# An antibody Fv against SdhE: review of the interface

The most distinctive residue of this site on the FAD assembly factor SdhE was a helical lysine, which the starting antibody Fv surrounded with acidic side chains. All structures and binding changes described here were computed, and none was measured.

Target sequence: MTEPAETRLKRLRMRSMRRGIKEMDILLMRFSEARLATLTPAELDLYEVLLEENDQDLYQWVTGQTDPPEHLAPLIAQVRAVSTG

Starting design: VH: EVKLEESGGGLVQPGGSMKLSCVASGFTSNILISNWVRQSPEKGLDWVAEIFSLGGSAVTHYAESVKGRFTISRDDSKNSVYLQMNNLRPEDTGIYYCTPEKGDLYYWGQGTLVTVSA VL: DVVMTQTPLSLPVSLGDQASISCRSSQSLLDSYSSNYLHWFLQKPGQSPKLLIYKVSNRASGVPERFSGSGSGTDFTLKISRVEAEDLGVYFCSQDDLYSMTFGGGTKLEIK

Here is the predicted structure of the unmutated complex.
């Protein structure tokens, strides 16, 4: 069965704010507030893949300490851009 | 080995101004979150301000008791966090700690004493 | 603002006793998310505060296993299974809602 769009966005918003470290809560909360409702279904699929990654990796990718996986790089760049202006 | 050094405290009259500094060293990567927390015998520990900064952009939050009077800021090139305090009141008296956060780790400096007294 | 209330204000103990310190928030810290940003700090005499327990139940690095934290919603507890002299000092709880932080008034753990 296909999940309703509003239910999907609510679930993804919750997962964005339920991280293991405060920095990632803030980064993903800001991204979700700014962009989540405007993402296409394909972009939401990719965001779900991103949310499965551990917080230490996400932190390093968003801050530029290490390179993200190629398939996540565009989305990681958007996460960073929301917080850098 | 992480080290924090607060400075800039001292004696000031009510209505005066003062700027605190905190220099951090020993971190191997950027710190996104820093706070100022103060302590007095009357109030115990009292959070003052937070700055979240990434890539030159910053978001700040303040305790209601200091909004409009205090400004937290950061200079990444100097690994420093500042607290500009204006229109100081006797109830602002206390030891001010710089408290950066990284992941699950919380750091506290030794503190700098601010005394606001006529 | 969330108000954090600690009890007792003073907790006299004998060495080797179990100690229990309570922290209650004026608003539930529980929501649809799994995280509770409730922390415990210990300030030993003449020292700065140091993190003891983070996010309700996780011990900070170097914190002995005799310290444990628990709770949810509005009621949180710090327990020390067997108090040692190095545990004496003032314990503070705090909460962090990602926009502000508030501290409890402190509990002084002291020898009878």
């Amino acid at each position: 069965m296909t999940e309703p769009a509003e239910t999907r966005l609510k679930r993804l918003r919750m997962r964005s704010m339920r991280r293991g470290i405060k920095e990632m809560d803030i980064l993903l909360m800001r991204f979700s507030e700014a962009r989540l409702a405007t993402l296409t279904p394909a972009e939401l699929d990719l965001y779900e893949v991103l949310l499965e990654e551990n917080d230490q990796d996400l932190y390093q990718w968003v801050t530029g300490q290490t390179d993200p996986p190629e398939h996540l790089a565009p989305l990681i760049a958007q996460v960073r851009a929301v917080s850098t202006g | 080995e992480v080290k924090l050094e607060e400075s800039g405290g001292g004696l000031v009259q009510p209505g005066g101004s003062m700027k605190l500094s905190c220099v951090a060293s020993g971190f191997t990567s950027n710190i996104l979150i820093s706070n100022w927390v103060r302590q007095s015998p009357e109030k115990g520990l009292d959070w003052v301000a937070e700055i979240f900064s990434l890539g030159g952009s910053a978001v700040t939050h303040y305790a209601e008791s200091v909004k409009g009077r205090f400004t937290i800021s950061r200079d990444d090139s100097k690994n420093s966090v500042y607290l500009q305090m204006n229109n100081l009141r006797p109830e602002d008296t206390g030891i001010y700690y710089c408290t950066p956060e990284k992941g699950d780790l919380y750091y506290w400096g030794q503190g700098t004493l601010v005394t606001v007294s006529a | 603002d969330v108000v954090m209330t600690q009890t007792p204000l003073s907790l006299p103990v004998s060495l080797g006793d179990q100690a229990s310190i309570s922290c209650r928030s004026s608003q539930s810290l529980l929501d649809s998310y799994s995280s509770n940003y409730l922390h415990w700090f210990l300030q030993k005499p003449g020292q700065s505060p140091k993190l003891l327990i983070y996010k309700v139940s996780n011990r900070a690095s170097g914190v002995p296993e005799r310290f444990s934290g628990s709770g949810s919603g509005t009621d949180f507890t710090l327990k020390i299974s067997r108090v040692e002299a190095e545990d004496l000092g003032v314990y503070f709880c705090s909460q962090d809602d990602l926009y502000s932080m508030t501290f409890g008034g402190g509990t002084k753990l002291e020898i009878k």

Binder residues carry H: for the heavy chain or L: for the light chain, and target residues have no prefix. Numbering is sequential along each chain and follows no antibody scheme.

At the start, that lysine, Lys22, formed salt bridges with H:Glu50, H:Glu101 and L:Asp96. H:Phe52 lay against Ile26 and Leu27, H:Leu32 against Glu23, Tyr59 and Thr63, and H:Leu54 against Thr63, Arg80 and Thr84.

## CDR-H2 beside Arg80, with CDR-L1

Step 1, H:L54Y + L:S34F, was predicted to bind worse than the starting design and was dropped. The tyrosine kept the leucine's partners, reached Val62 and Ser83, and hydrogen-bonded to Arg80 and the Val62 backbone. L:Phe34 only grazed Met17, where the serine had made no lasting contact. These added contacts did not explain the loss, and either change could have caused it.

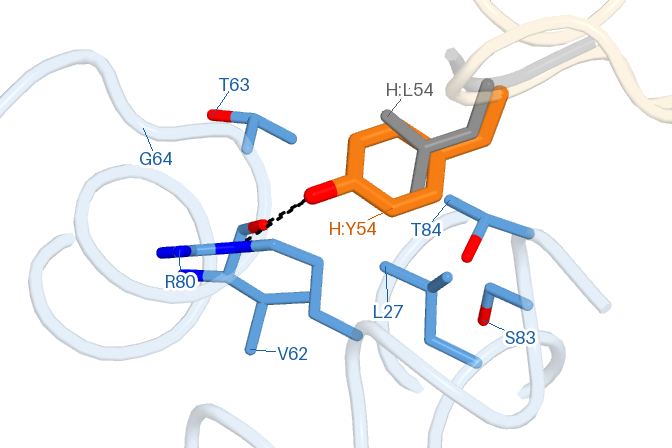
H:L54Y, with the old side chain in gray, the new one in orange, and target residues including Val62, Thr63, Arg80 and Thr84 in blue. In every panel, a dashed line is a polar contact in that particular model; some don't hold up in repeat predictions, and the text doesn't count them.

## CDR-H3 along Gly20 to Glu23

Step 2 made H:D104N, and predicted binding was stronger. The aspartate had only brushed Gly20 and Ile21, whereas the asparagine hydrogen-bonded to the Gly20 backbone. L:Tyr37 also gained packing against Ile21 and a hydrogen bond to its backbone. An amide can donate a hydrogen bond where a carboxylate cannot, which probably suited this target loop. The variant became the best design so far.

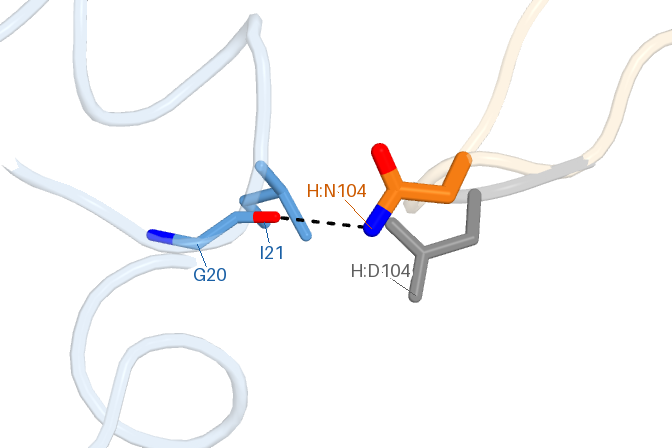
H:D104N beside the target's Gly20 and Ile21.

With H:G103N in step 3, predicted affinity was about level with the best design so far. The backbone hydrogen bond to Glu23 survived, and the new side chain added one to Gln56. That bond may only have repaid the cost of taking polar groups out of water. The glycine stayed.

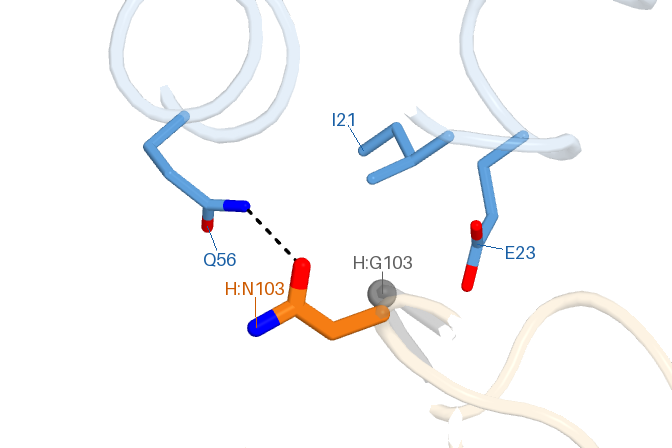
H:G103N with the target's Ile21, Glu23 and Gln56.

## The rim near Met17, Gln65 and Thr84

Step 4, H:S57D + L:Y33I, left predicted binding essentially unchanged and was not kept. H:Ser57 had rested on Thr84 and hydrogen-bonded to the Ser83 backbone, and L:Tyr33 had covered Met14 and Met17. Both replacements made only glancing contact. Meanwhile H:Ile33 gained packing on Ile26 and H:Leu54 on Ser83, so the lost contacts were perhaps either minor or compensated.

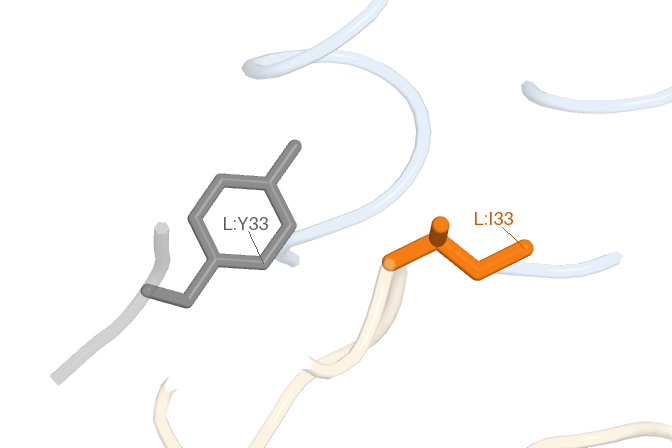
L:Y33I, with the old binder laid onto the new pose and no target residue close enough to draw.

H:S29R + L:L98I, in step 5, was predicted to bind about as well as the best design so far. The arginine gave up the serine's contact with Gln65 and found no steady partner. At L:98, packing moved from Lys22 to Ile26 and Met29, plausible company for an aliphatic side chain. Neither change was carried forward.

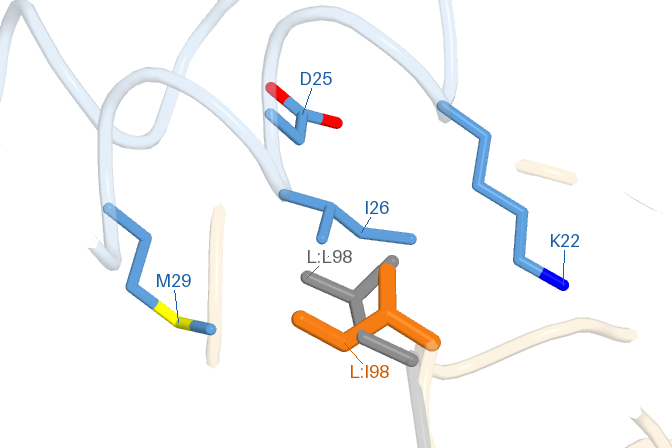
L:L98I with the target's Lys22, Asp25, Ile26 and Met29.

Step 6 tried H:S29G alone, with no real difference in predicted affinity. Contact with Gln65 became marginal, while H:Asn104 picked up packing on Ile21. The serine was retained, although its side chain seemed to contribute little.

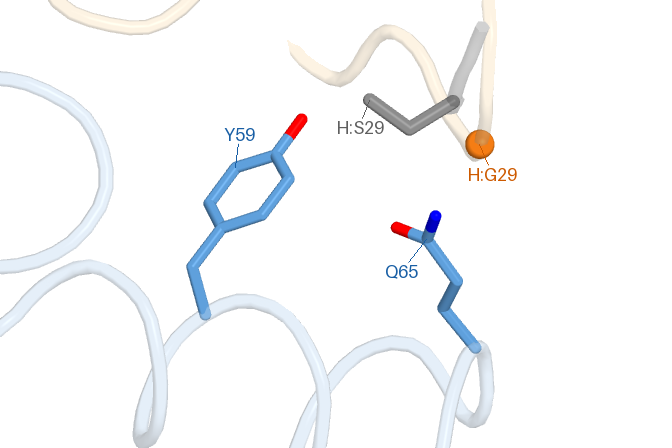
H:S29G near the target's Tyr59 and Gln65.

## Around Lys22 and the Ile26–Leu27 patch

In step 7, H:N30T + H:N104Y lowered predicted affinity and was set aside. H:Thr30 preserved the backbone hydrogen bond to Tyr59. H:Tyr104 traded the bond to Gly20 for packing on Ile21, and L:Tyr37 lost its own packing there. The contacts pointed to H:104 as the likelier cause, though the two changes were not separated.

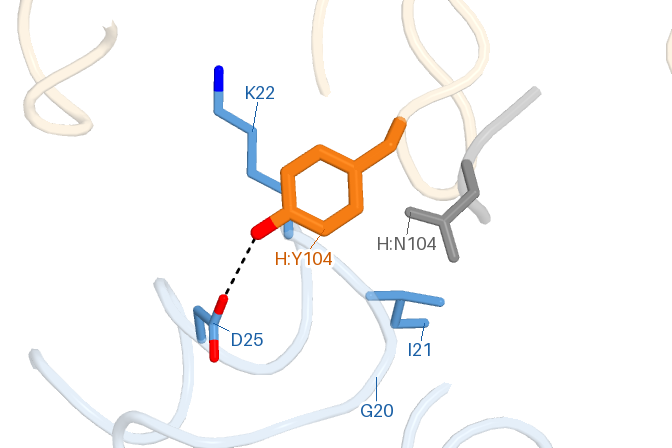
H:N104Y with the target's Gly20, Ile21, Lys22 and Asp25.

Step 8, H:F52D + L:Y33V, was predicted to bind far worse and was discarded. The complex could not be modelled with confidence, so there were no new contacts to read. Both aromatic rings were gone, one from Ile26 and Leu27 and the other from Met14 and Met17. Since step 4 had tolerated losing L:Tyr33, a charge in place of H:Phe52 on a hydrophobic patch was the stronger suspect.

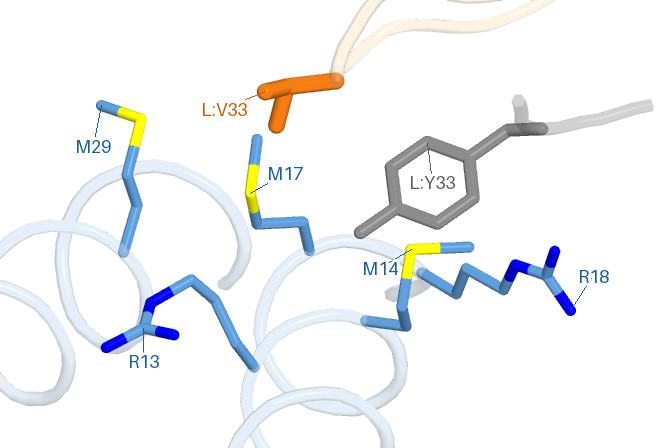
L:Y33V, with the variant laid onto the earlier design's pose, near target residues including Met14, Met17 and Arg18.

Step 9 combined H:L32A + L:D96E, and predicted binding was much weaker. L:Glu96 kept both the packing and the salt bridge with Lys22. H:Ala32, however, hardly reached Tyr59, where the leucine had spanned Glu23, Tyr59 and Thr63. Elsewhere, L:Leu98 shifted from Lys22 to Ile26 and Met29, and H:Ile33 gained Ile26. The missing leucine bulk probably mattered most, and the pair was rejected.

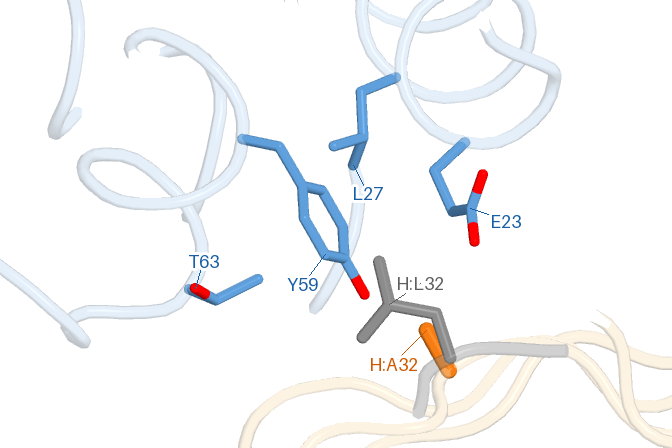
H:L32A among the target's Glu23, Leu27, Tyr59 and Thr63.

After H:E101I in step 10, predicted affinity stayed about the same. The salt bridge to Lys22 disappeared, leaving the isoleucine in faint contact with Lys22 and Glu23, while H:Ile33 gained packing on Ile26. H:Glu50 and L:Asp96 may have been enough to satisfy the lysine's charge. The change was not adopted.

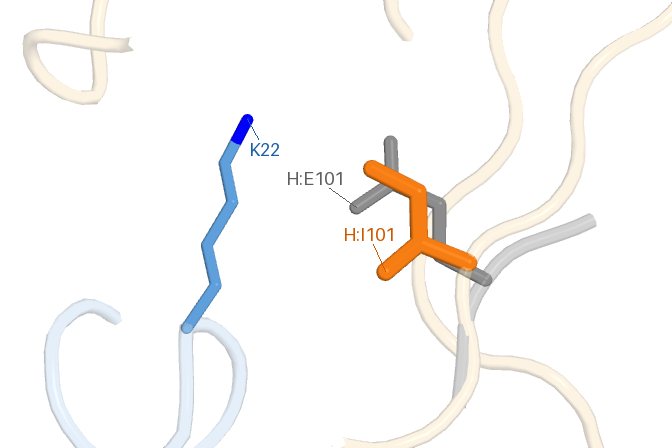
H:E101I beside the target's Lys22.

Step 11 made H:F52Y, and predicted affinity was far lower. The tyrosine held Ile26 but lost Leu27, which H:Leu32 now touched, and L:Tyr37 lost its packing on Ile21. Here the effect belonged to a single added hydroxyl. The patch apparently had little tolerance for extra length or polarity, and the phenylalanine stayed.

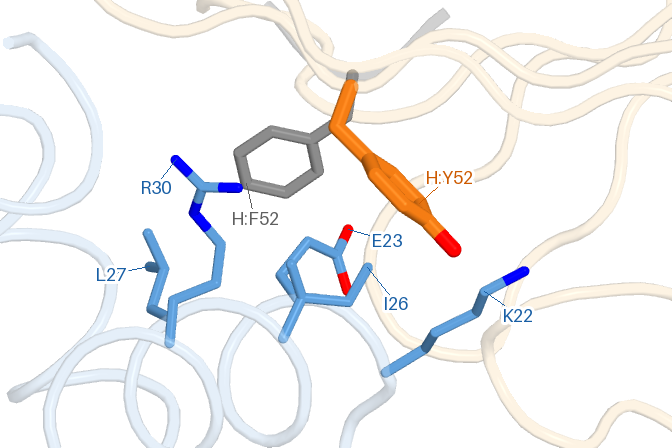
H:F52Y with target residues including Ile26, Leu27 and Arg30.

## The Tyr59–Gln65 surface and the Gly20 loop

Step 12, H:K102L + L:D31L, was predicted to bind better and became the best design so far. H:Leu102 lay on Tyr59 as the lysine had, and neither residue at L:31 made steady contact with the target. The backbone of H:Thr28 gained a hydrogen bond to Gln65. A leucine may cover the tyrosine ring without the cost of partly burying a charge, but an indirect contribution from L:Leu31 could not be excluded.

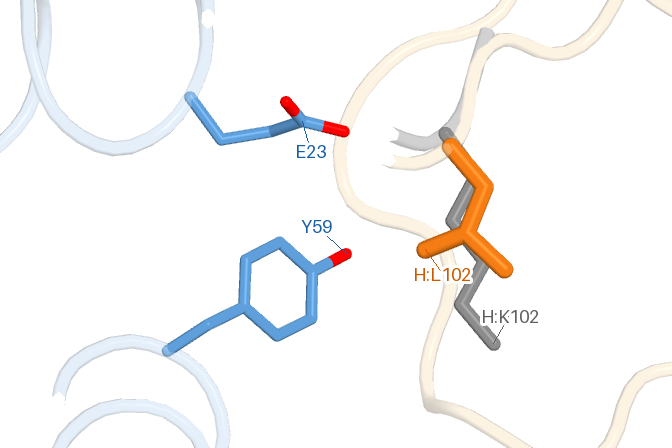
H:K102L with the target's Glu23 and Tyr59.

H:N104R + L:Y33Q, in step 13, gave weaker predicted binding than this updated design and was dropped. The arginine lost the hydrogen bond to Gly20 and merely skimmed that loop, and the glutamine let go of Met17. H:Asn30 gained packing on Gln65. The result fitted a preference for asparagine at H:104, as in steps 2 and 7, though L:Gln33 may have shared the cost.

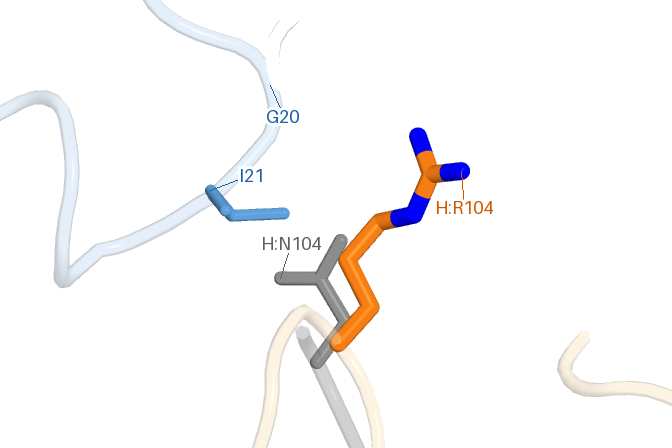
H:N104R beside the target's Gly20 and Ile21.

Step 14 introduced H:S29F + H:I31W, for which predicted affinity was lower. Both original residues had been at the fringe of Tyr59, and the rings did no better: H:Phe29 found no stable contact and H:Trp31 remained marginal. The H:Thr28 bond to Gln65 and the H:Asn30 packing on Thr63 were lost, while L:Leu98 gained Asp25. The bulk may have displaced CDR-H1, and neither change was kept.

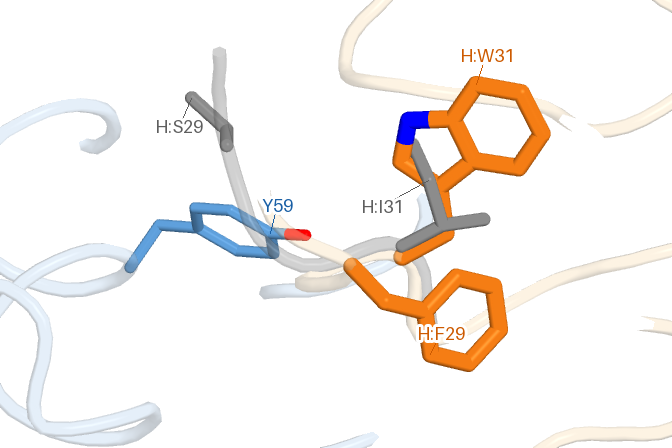
H:S29F + H:I31W near the target's Tyr59, with the old binder laid onto the new pose.

## The heavy-chain loops over Leu27 and Thr63

In step 15, H:F52R + L:Y33G was predicted to bind much worse and was rejected. H:Phe52 had been lying against Ile26, Leu27 and Arg30. The arginine kept only Ile26 and brought a positive charge close to Lys22, while L:Gly33 scarcely met Met17. H:Leu54 came away from Arg80 and Thr84, and H:Leu32 from Thr63, despite new contacts from H:Leu32 to Tyr59 and H:Ile33 to Ile26. Repulsion and lost packing at H:52 offered the likeliest explanation.

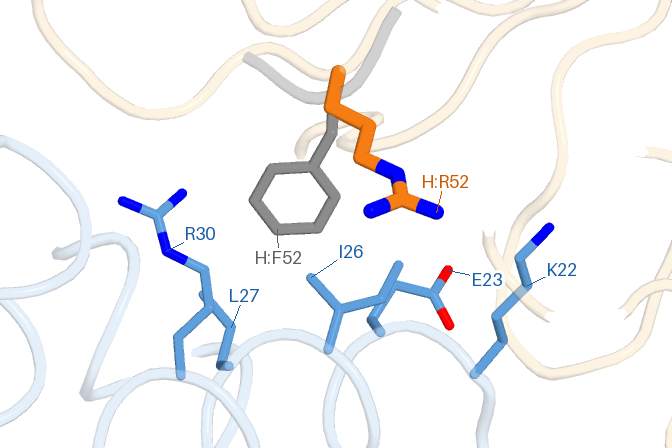
H:F52R with target residues including Lys22, Ile26, Leu27 and Arg30.

Step 16, H:I33T + H:L54H, made predicted binding far weaker and was discarded. H:Ile33 had rested on Lys22 and Glu23, and H:Leu54 on Thr63, Arg80 and Thr84. No reliable bound structure emerged for the variant. Both changes made a nonpolar contact residue more polar, a plausible cause, but their shares could not be told apart.

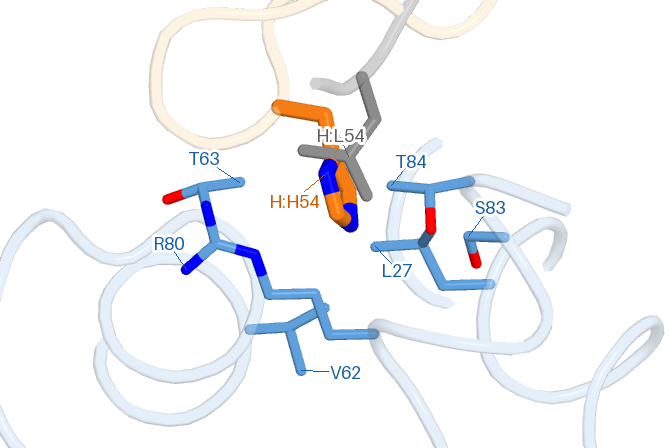
H:L54H with target residues including Thr63, Arg80 and Thr84.

With H:L32W + H:L102S in step 17, predicted affinity was much lower, and the pair was not kept. The tryptophan lost Glu23 and Thr63 and only brushed Tyr59, while the serine left Tyr59 for a slight touch on Glu23. H:Thr28 lost its bond to Gln65, and H:Asn30 its hold on Tyr59 and Thr63, although the L:Leu30 backbone gained a bond to Arg18. Replacing both leucines around Tyr59 appeared to loosen that whole side of the interface.

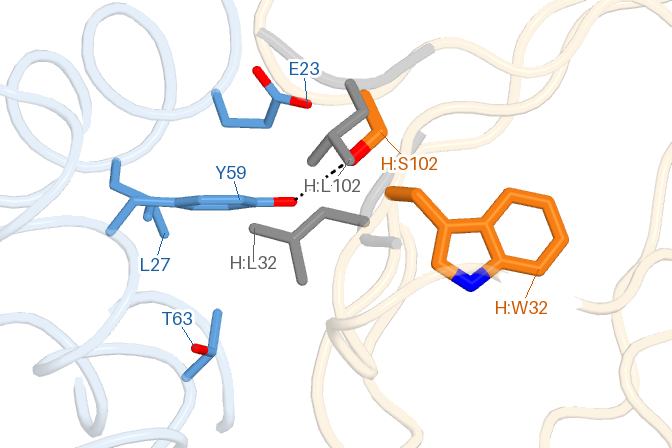
H:L32W + H:L102S among the target's Glu23, Leu27, Tyr59 and Thr63.

## The interface as a whole

The best design overall came from step 12 and carried H:K102L + H:D104N + L:D31L. It was predicted to bind far better than the starting design, and its interface was modelled with confidence.

Final design: VH: EVKLEESGGGLVQPGGSMKLSCVASGFTSNILISNWVRQSPEKGLDWVAEIFSLGGSAVTHYAESVKGRFTISRDDSKNSVYLQMNNLRPEDTGIYYCTPELGNLYYWGQGTLVTVSA VL: DVVMTQTPLSLPVSLGDQASISCRSSQSLLLSYSSNYLHWFLQKPGQSPKLLIYKVSNRASGVPERFSGSGSGTDFTLKISRVEAEDLGVYFCSQDDLYSMTFGGGTKLEIK

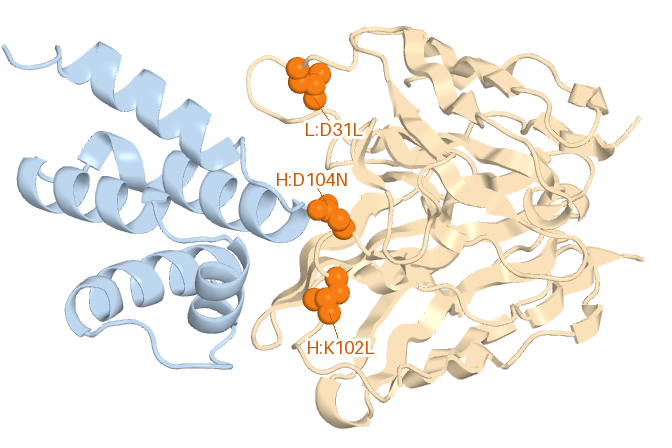
The whole final complex, with the target in pale blue, the binder in pale orange and the side chains that differ from the start as orange spheres.

The predictions favored a binder that met Lys22 with acidic residues and covered the neighboring helices with closely fitting nonpolar ones. H:Glu101 was replaceable while H:Glu50 and L:Asp96 remained, though the need for those charges was never tested. The clearest preferences, each shown by a single change, were phenylalanine over tyrosine at H:52, against Ile26 and Leu27, and asparagine over aspartate at H:104, against the Gly20 backbone. Paired changes suggested medium-sized aliphatic side chains elsewhere: leucines at H:32 and H:102 around Tyr59, isoleucine at H:33 and leucine at H:54.

The predictions disfavored polarity or charge at H:52 and, on the evidence of pairs, a much smaller or larger residue at H:32, long side chains at H:104, and added aromatic bulk in CDR-H1 or at H:54. H:29, H:57, H:103, L:33 and L:98 each tolerated some change without a predicted gain. Extra contacts alone did not ensure higher predicted affinity, and the favored designs kept the nonpolar packing intact while adding hydrogen bonds to the target's loops.